Nanobody design against a NifU N-terminal domain protein

A glutamate on a target helix, ringed by hydrogen-bond donors from the starting nanobody, marks this site. The target is a gammaproteobacterial NIF system FeS cluster assembly NifU N-terminal domain-containing protein, possibly one domain of it. All structures and effects on binding here are computed predictions, not measurements.

Target: MEYWEQKPRFEIKEDGTIVSRMGTQTNCGGIASIRVRLARTTGTGITFCATQKPDWEGGKFGALVPGSAMPSSMREAVFEGAQAAYQRLGLNEGFLFELIEALVHPSDARDSKFRLAGEQAFTRWIEQQA

Starting nanobody: DVQLVESGGGLVQAGGSLRVSCAASGRTDSLMLMGWFRQAPGKEREFVAAITWSGRNTYYADSVKGRFTISRDSAKNTVYLQMNSLKPEDTAVYYCAATDIFRLPLVTEESLYKYWGQGTQVTVSS

The predicted pose of the binder on its target:
């Protein structure tokens, strides 16, 4: 079993998806882990969606669920965080932000940490595009 | 797929109140946004109000701000539009709409919404 705090906060996987992690299990402020797909699109703004009913075998690794199965307040917090980053960075380009999966810990999951995870995912991904 | 069914329309005198409801069924777990549009005779369909699926954020057309309130009952997957201080110009068919994507500022645009109800008539007499 791998200790949660030993995993990087941000990582781009070989398939191009992004993992963004916030908080620790020993932190009373909560924890969040998301995996997302980001891409440039035409137009302006971020289009948000969540992976719907995929071939998903969640639950084998704690509370890992596909994005469409997250509690709606936490899913929306991820998108709020990404949108805040978009606005703070002054962007006027188009992007797709797909929430593929999340770790929704039964007792330590928090909207505030999912908001930060979404913000980190978008901000760090944009920085990697330079 | 998602099905939307409106109810609660009817006839009301100016200054009165009415609540319309929209029940969502089917694959509702992926919805991001639900809302209301309306179409008066001879006019284009226009945005009225929308609410995020968690209920945390609401959006209103300027013409209804302060008079209409959108809310959601998560236990019933139902969205309500409470319409107060009704005016004859509020007379329209009210359509429920929903989408599984989200993009600011497009929440007021018909093209964002994938799923539509059949509509319910609201008539405000003077």
């Amino acid at each position: 079993m791998e200790y949660w705090e030993q995993k990087p906060r941000f990582e781009i996987k070989e398939d191009g998806t992004i993992v963004s992690r916030m908080g620790t299990q020993t932190n009373c402020g909560g924890i969040a882990s998301i995996r997302v797909r980001l891409a440039r699109t035409t137009g302006t703004g971020i289009t948000f969606c969540a992976t719907q009913k995929p071939d998903w075998e969640g639950g084998k690794f704690g509370a890992l669920v596909p994005g469409s199965a997250m509690p709606s307040s936490m899913r929306e917090a991820v998108f709020e965080g990404a949108q805040a980053a978009y606005q703070r960075l002054g962007l006027n380009e188009g992007f797709l932000f797909e929430l593929i999966e999340a770790l929704v810990h039964p007792s330590d999951a928090r909207d505030s940490k999912f908001r930060l995870a979404g913000e980190q995912a978008f901000t760090r991904w944009i920085e990697q595009q330079a | 797929d998602v099905q939307l069914v409106e109810s609660g329309g009817g006839l009301v005198q100016a200054g009165g109140s009415l609540r319309v409801s929209c029940a969502a069924s089917g694959r509702t777990d992926s919805l991001m946004l639900m809302g209301w549009f309306r179409q008066a005779p001879g006019k284009e369909r226009e945005f009225v109000a929308a609410i995020t699926w968690s209920g945390r954020n609401t959006y209103y057309a300027d013409s209804v701000k302060g008079r209409f309130t959108i809310s959601r009952d998560s236990a019933k997957n139902t969205v309500y539009l409470q319409m107060n201080s009704l005016k004859p110009e509020d007379t329209a068919v009210y359509y429920c709409a929903a989408t599984d994507i989200f993009r600011l500022p497009l929440v007021t645009e018909e093209s964002l919404y994938k799923y539509w109800g059949q509509g319910t008539q609201v008539t405000v007499s003077s």

Numbering runs sequentially along each chain and follows no antibody scheme. The glutamate is target E76, met by the binder's CDR2. CDR1 reaches target R75 and F79, and CDR3 lies along target strand I46–C49. Every change is in the binder and is made on the baseline, the best design so far.

Round 1. The changes are S54D in CDR2 and D100Y, R103Q and L104Y in CDR3. S54 hydrogen-bonds to target E76, D100 grazes the strand, R103 bonds to the backbone of target T44, and L104 rests against target Q83. The set is expected to reduce affinity sharply and is dropped. No reliable complex emerges. An aspartate beside E76 probably brings repulsion, though no change is isolated.

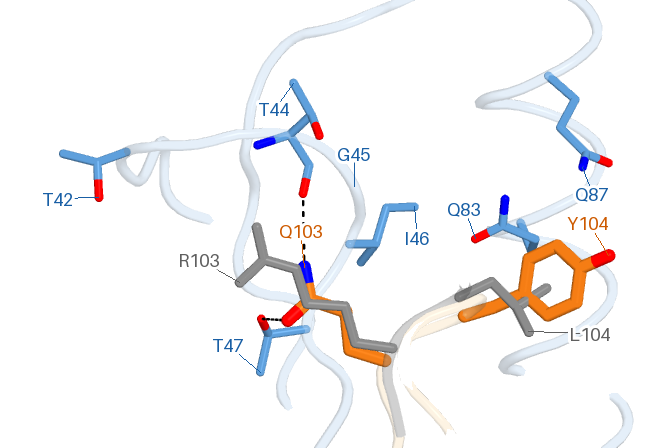
R103Q and L104Y near target T44, T47 and Q83, with old side chains gray, new ones orange and target residues blue. In every panel, a dashed line is a polar contact in that particular model; only those that persist from model to model count as bonds in the text.

Round 2. S54A removes the hydroxyl that bonds to target E76, and L104F enlarges the side chain against target Q83. Together they are expected to enhance affinity, and both enter the baseline. A54 keeps a backbone bond to E76 and fits against target S72 and S73. F104 spreads over target I46, Q83, Y86 and Q87 and gains a backbone bond to I46. That wider contact may explain the gain, and the hydroxyl at 54 appears dispensable.

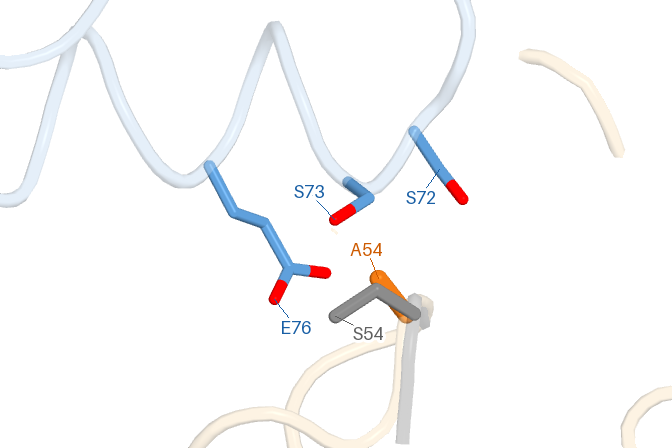
S54A beside target S72, S73 and E76.

Round 3. This round combines D29F, A54S, R56K and R103K. In CDR1, D29 makes a backbone bond to target R75. A54 sits against target E76, R56 in CDR2 forms salt bridges with target E80 and D111, and R103 skims the strand. A large reduction in affinity is expected, so the baseline stands. F29 loses steady contact, K56 keeps E80 but not D111, and binder F104 leaves target I46. These losses seem to outweigh new bonds from S54 to E76 and from K103 to target T44.

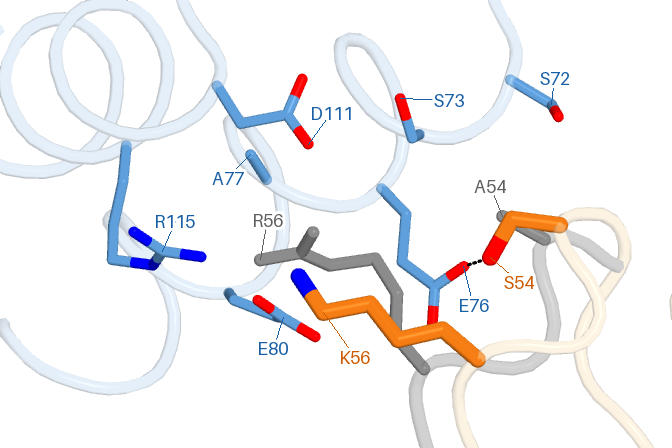
R56K and A54S near target S73, E76, E80 and D111.

Round 4. M32L and L33A in CDR1 accompany A54S and R103N. M32 lies against target C49, A50 and F79, while L33 has no steady contact. A54 adjoins target E76, and R103 only brushes the strand. This combination is expected to enhance affinity, and all four changes carry forward. L32 settles against target R75 and F79, S54 restores the hydroxyl bond to E76, and N103 bonds to the backbone of target I46. Binder F104 now reaches target F48 and F79. A short amide plausibly suits the strand's exposed backbone, but the credit is shared.

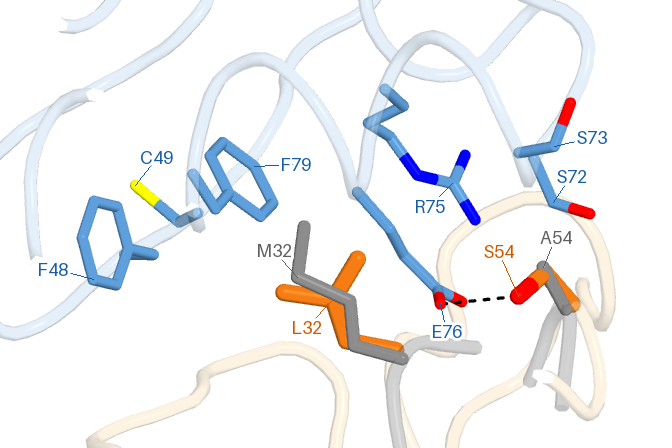
M32L and A54S near target R75, E76 and F79.

Round 5. L32F, T52K and I101M replace the leucine against target R75 and F79, the CDR2 threonine bonded to target E76, and the CDR3 isoleucine against target T47. Affinity is expected to fall steeply, and none is kept. The variant has no trustworthy placement. Lysine complements E76 in charge, but may be too long for the space threonine fills.

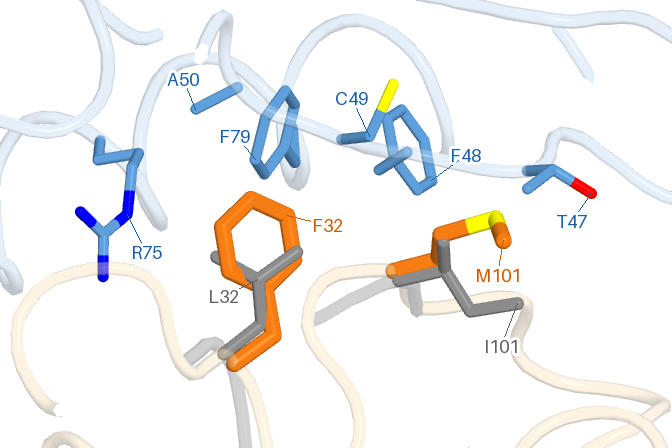
L32F and I101M near target T47, R75 and F79.

Round 6. The changes are L31I, L32Y, T52Y and S54D. L31 bonds through its backbone to target R75, L32 contacts target R75 and F79, and T52 and S54 both bond to target E76. The expected result is much lower affinity, leaving the baseline in place. The binding geometry is uncertain. Crowding by the tyrosines and a carboxylate next to E76 are both plausible causes.

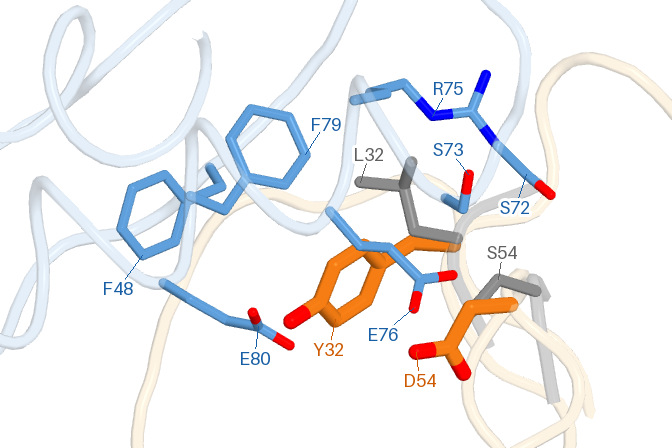
L32Y and S54D, with the variant laid onto the earlier design's pose, near target R75, E76 and F79.

Round 7. R56K comes with N103Y and F104Y. R56 bridges target E80 and D111, N103 bonds to target I46, and F104 lies against target F48, F79, E80 and Q83. These changes are expected to reduce affinity greatly and are discarded. No dependable pose is available to explain why, although each change alters a side chain already engaged with the target.

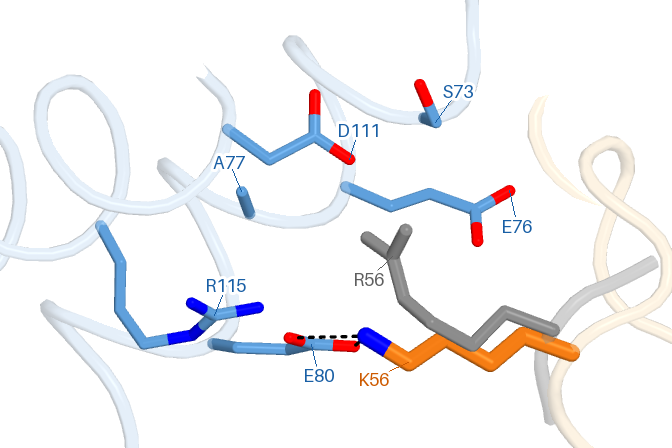
R56K near target S73, E80 and D111.

Round 8. T99S and L106R alter CDR3 residues that have no steady contact with the target. Expected affinity is essentially unchanged, and the baseline stays. S99 remains out of contact, and R106 only grazes target T44 and T47. Both positions seem peripheral enough to accept these side chains.

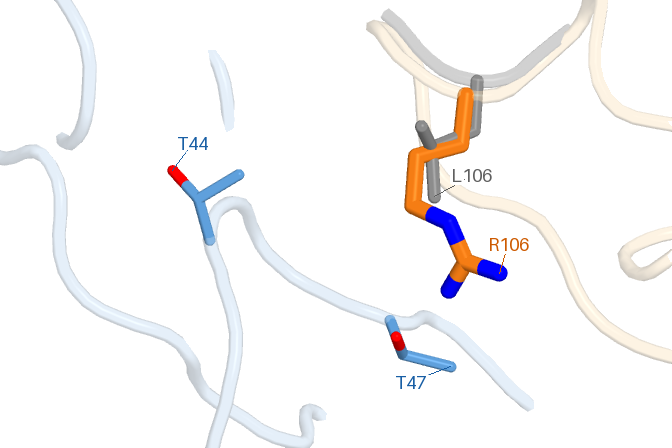
L106R near target T44 and T47.

Round 9. L32F, S54N and F104Y each enlarge a contact residue. L32 meets target R75 and F79, S54 bonds to target E76, and F104 covers target F48, F79, E80 and Q83. The trio is expected to reduce affinity substantially and is not retained. F32 adds contact with target C49 and A50. N54 still bonds to E76 but loses the backbone bond and its contact with target S72, while Y104 keeps only F48 and Q83. The extra bulk may keep the loops from seating closely.

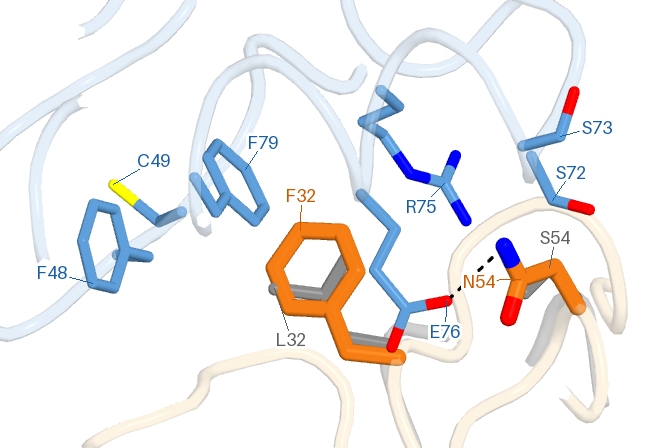
L32F and S54N near target C49, S72, E76 and F79.

Round 10. S54G, D100E, F102Y and F104Q are tried together. S54 bonds to target E76, D100 brushes the strand, F102 pairs backbone to backbone with target F48, and F104 spans target F48 to Q83. Little difference in affinity is expected, so nothing is adopted. G54 retains a backbone bond to E76, E100 stays marginal, and Y102 keeps the pairing while also leaning on F48. Q104 contacts only Q83. This suggests that 104 need not be aromatic, though gains such as binder L32 reaching target F48 and C49 could mask a cost.

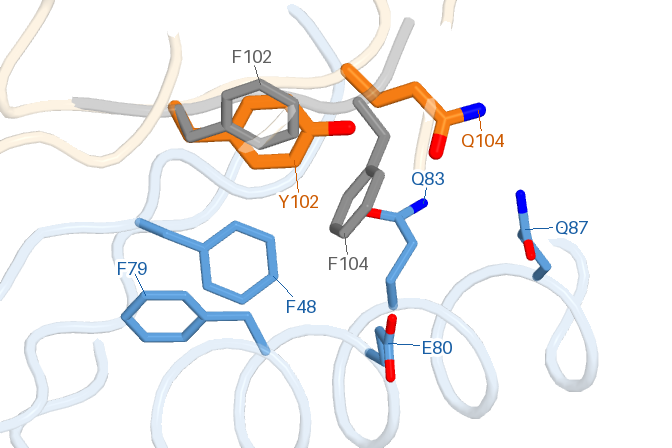
F104Q and F102Y near target F48, F79 and Q83.

Round 11. L32Y changes the residue against target R75 and F79, and R56V removes the charge that pairs with target E80 and D111. The pair is expected to reduce affinity severely, and the baseline holds. Y32 keeps its neighbours and adds a bond to the backbone of target A50, but V56 has no steady contact, and binder W53 loses its backbone bond to target E76. The missing salt bridges are a likely cause, with tyrosine's bulk possibly contributing.

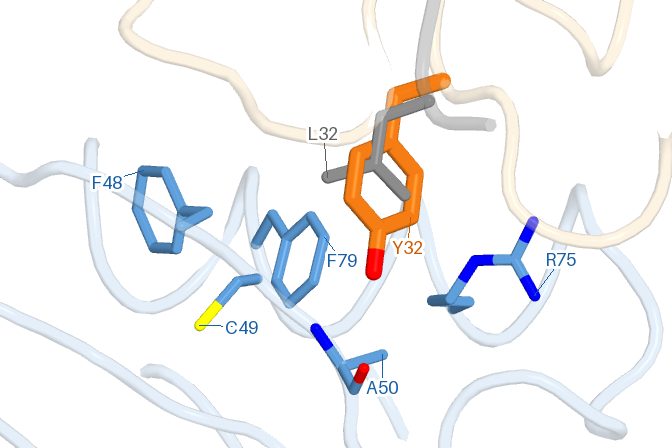
L32Y near target A50, R75 and F79.

Round 12. R56K joins D100N, F102G and P105A. R56 bonds to the backbone of target S73 and bridges target E80 and D111. D100 skims the strand, F102 pairs with target F48, and P105 has no steady contact. Lower affinity is expected, and the set is left behind. Even G102 keeps the backbone pairing, but binder I101 loses target T47, and K56 holds E80 without S73 or D111. Lysine's single amino group apparently cannot cover as many partners as arginine's broad guanidinium.

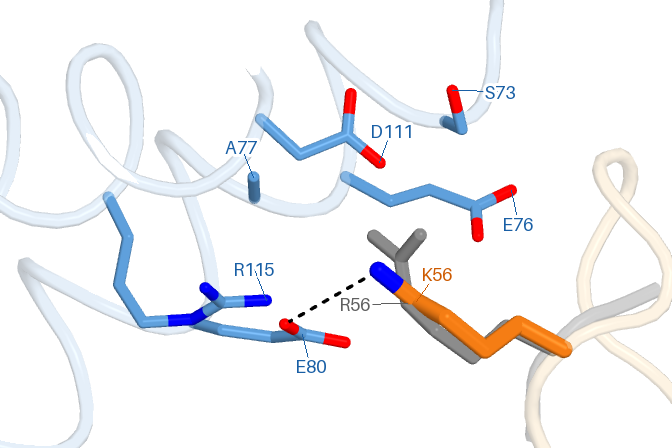
R56K beside target S73, E80 and D111.

Round 13. The changes are D29E, L32G, T52S and D100A. D29 bonds to target R75, L32 lies against target R75 and F79, T52 bonds to target E76, and D100 lightly touches the strand. They are expected to reduce affinity by a wide margin and go no further. E29 and S52 preserve their bonds, and A100 gives up only marginal contact. G32 loses both R75 and F79, so the vacated hydrophobic space is the likeliest explanation.

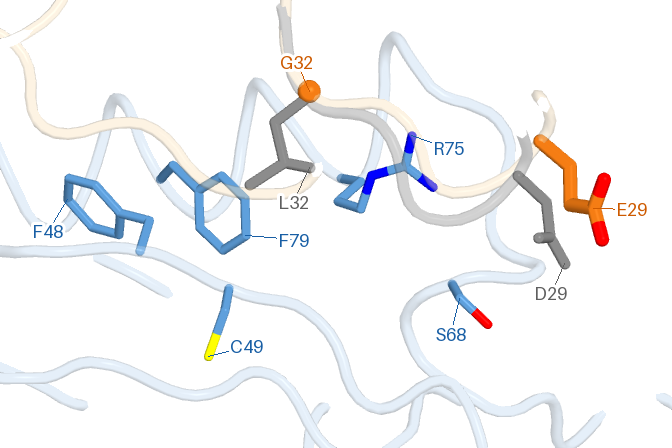
L32G and D29E near target S68, R75 and F79.

Round 14. D29E, S54N and N103T change residues bonded to target R75, E76 and I46, respectively. A major drop in affinity is expected, and the baseline is kept. E29 merely brushes target S68, and T103 loses the bond to I46. N54 still bonds to E76, but binder L31, W53 and R56 lose their bonds to target R75, E76 and S73. Conservative changes seem able to loosen a whole network, though which one starts it is unclear.

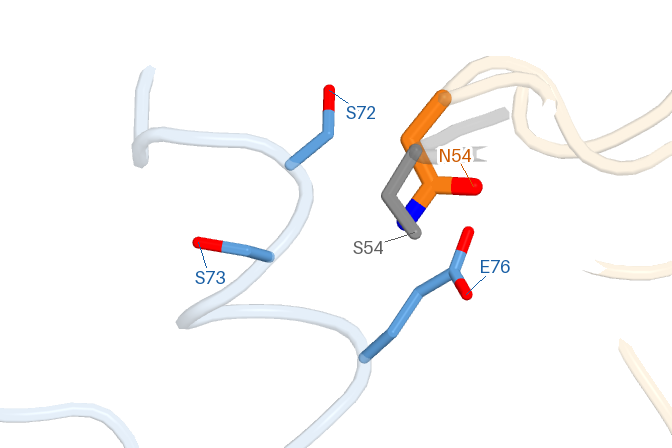
S54N beside target S72, S73 and E76.

Round 15. F104L, L106R and E109R all fall in CDR3. F104 contacts target F48, F79, E80 and Q83, while L106 and E109 have no steady partners. The three are expected to enhance affinity and become the baseline. L104 touches only Q83, and neither arginine makes steady contact. However, binder F102 now rests on target F48, and binder P105 on target T44 and G45. The loop may seat better along the strand, or the added positive charge may help at a distance. The changed residues' own contacts do not explain the gain.

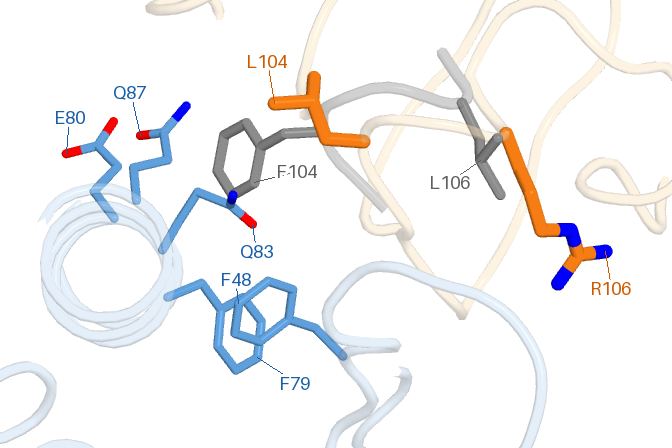
F104L and L106R, with target F48, F79 and Q83.

Round 16. R56K, N57K, N103S and P105A touch both CDR2 and CDR3. In this baseline, R56 forms salt bridges with target E76, E80 and D111, and N57 bonds to E76 and E80. N103 bonds to target T44, I46 and T47, and P105 lies against target T44 and G45. The variant is expected to reduce affinity and is set aside. K56 keeps only D111, and K57, S103 and A105 make just glancing contact, although binder R106 gains a bond to T47. Positive charge alone appears not to replace well-placed hydrogen bonds.

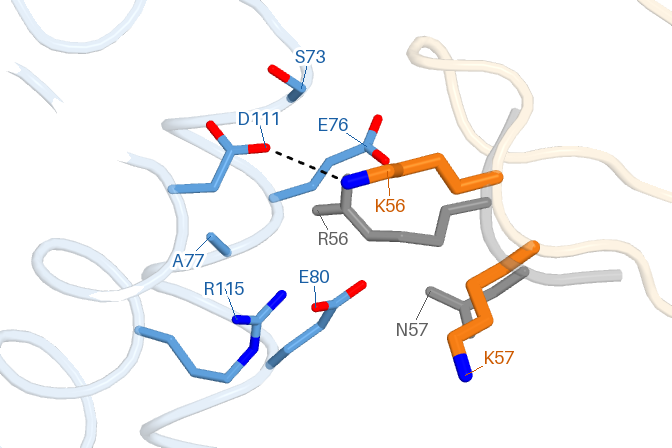
R56K and N57K near target E76, E80 and D111.

Round 17. T52V, S54Y and R56W replace polar residues engaging target E76, and F102M replaces the ring against target F48. Affinity is expected to be greatly reduced, and the changes are dropped. The binder shifts position. V52 and W56 lack steady contact, Y54 moves to target F48 and F79, and M102 keeps only the backbone pairing. Binder L31 and L32 also lose target R75. Stripping polar partners from the acidic patch probably displaces CDR2.

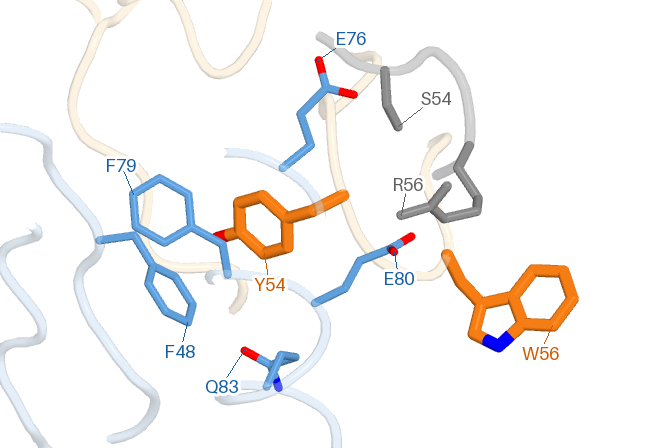
S54Y and R56W, with the old binder laid onto the new pose, near target F48, E76, F79 and E80.

The best design is the baseline from round 15. It differs from the start by M32L, L33A, R103N, L106R and E109R, since positions 54 and 104 return to their original residues. Its interface is predicted with confidence, and its affinity is expected to be far higher than the start's.

Final nanobody: DVQLVESGGGLVQAGGSLRVSCAASGRTDSLLAMGWFRQAPGKEREFVAAITWSGRNTYYADSVKGRFTISRDSAKNTVYLQMNSLKPEDTAVYYCAATDIFNLPRVTRESLYKYWGQGTQVTVSS

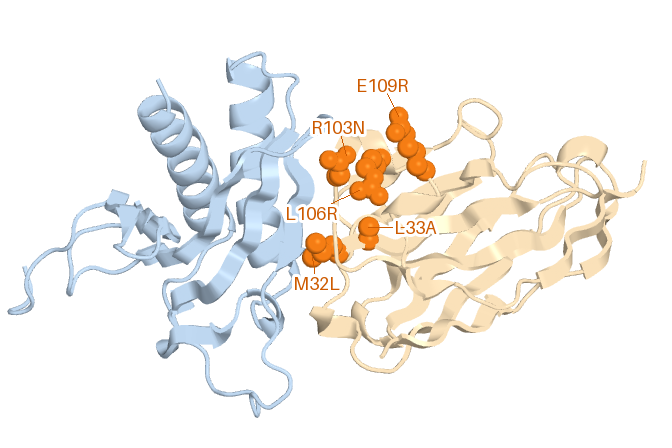
The whole final complex, with the target pale blue, the binder pale orange and side chains that differ from the start as orange spheres.

The predictions favor a compact, polar CDR2 against target E76, E80 and D111: threonine at binder 52, asparagine at 57 and arginine at 56. Every variant replacing R56 fares worse, including those with lysine. Position 54 suits a small residue, with serine, alanine and glycine tolerated, while aspartate, asparagine and tyrosine appear only in much poorer designs.

At target R75 and F79, the predictions favor backbone bonds from binder 29 and 31 and a medium aliphatic side chain at 32, such as leucine, over glycine or an aromatic ring. Along the target strand, they favor backbone pairing with F48 and an aromatic residue at binder 102, asparagine at 103, and isoleucine and proline at 101 and 105 for close contact. Against target Q83, position 104 accepts leucine, phenylalanine or glutamine, but tyrosine occurs only in poor variants. Because changes always come in groups, these preferences remain inferences. The clearest things to avoid are bulk or negative charge beside target E76 and the loss of the binder's arginine at 56.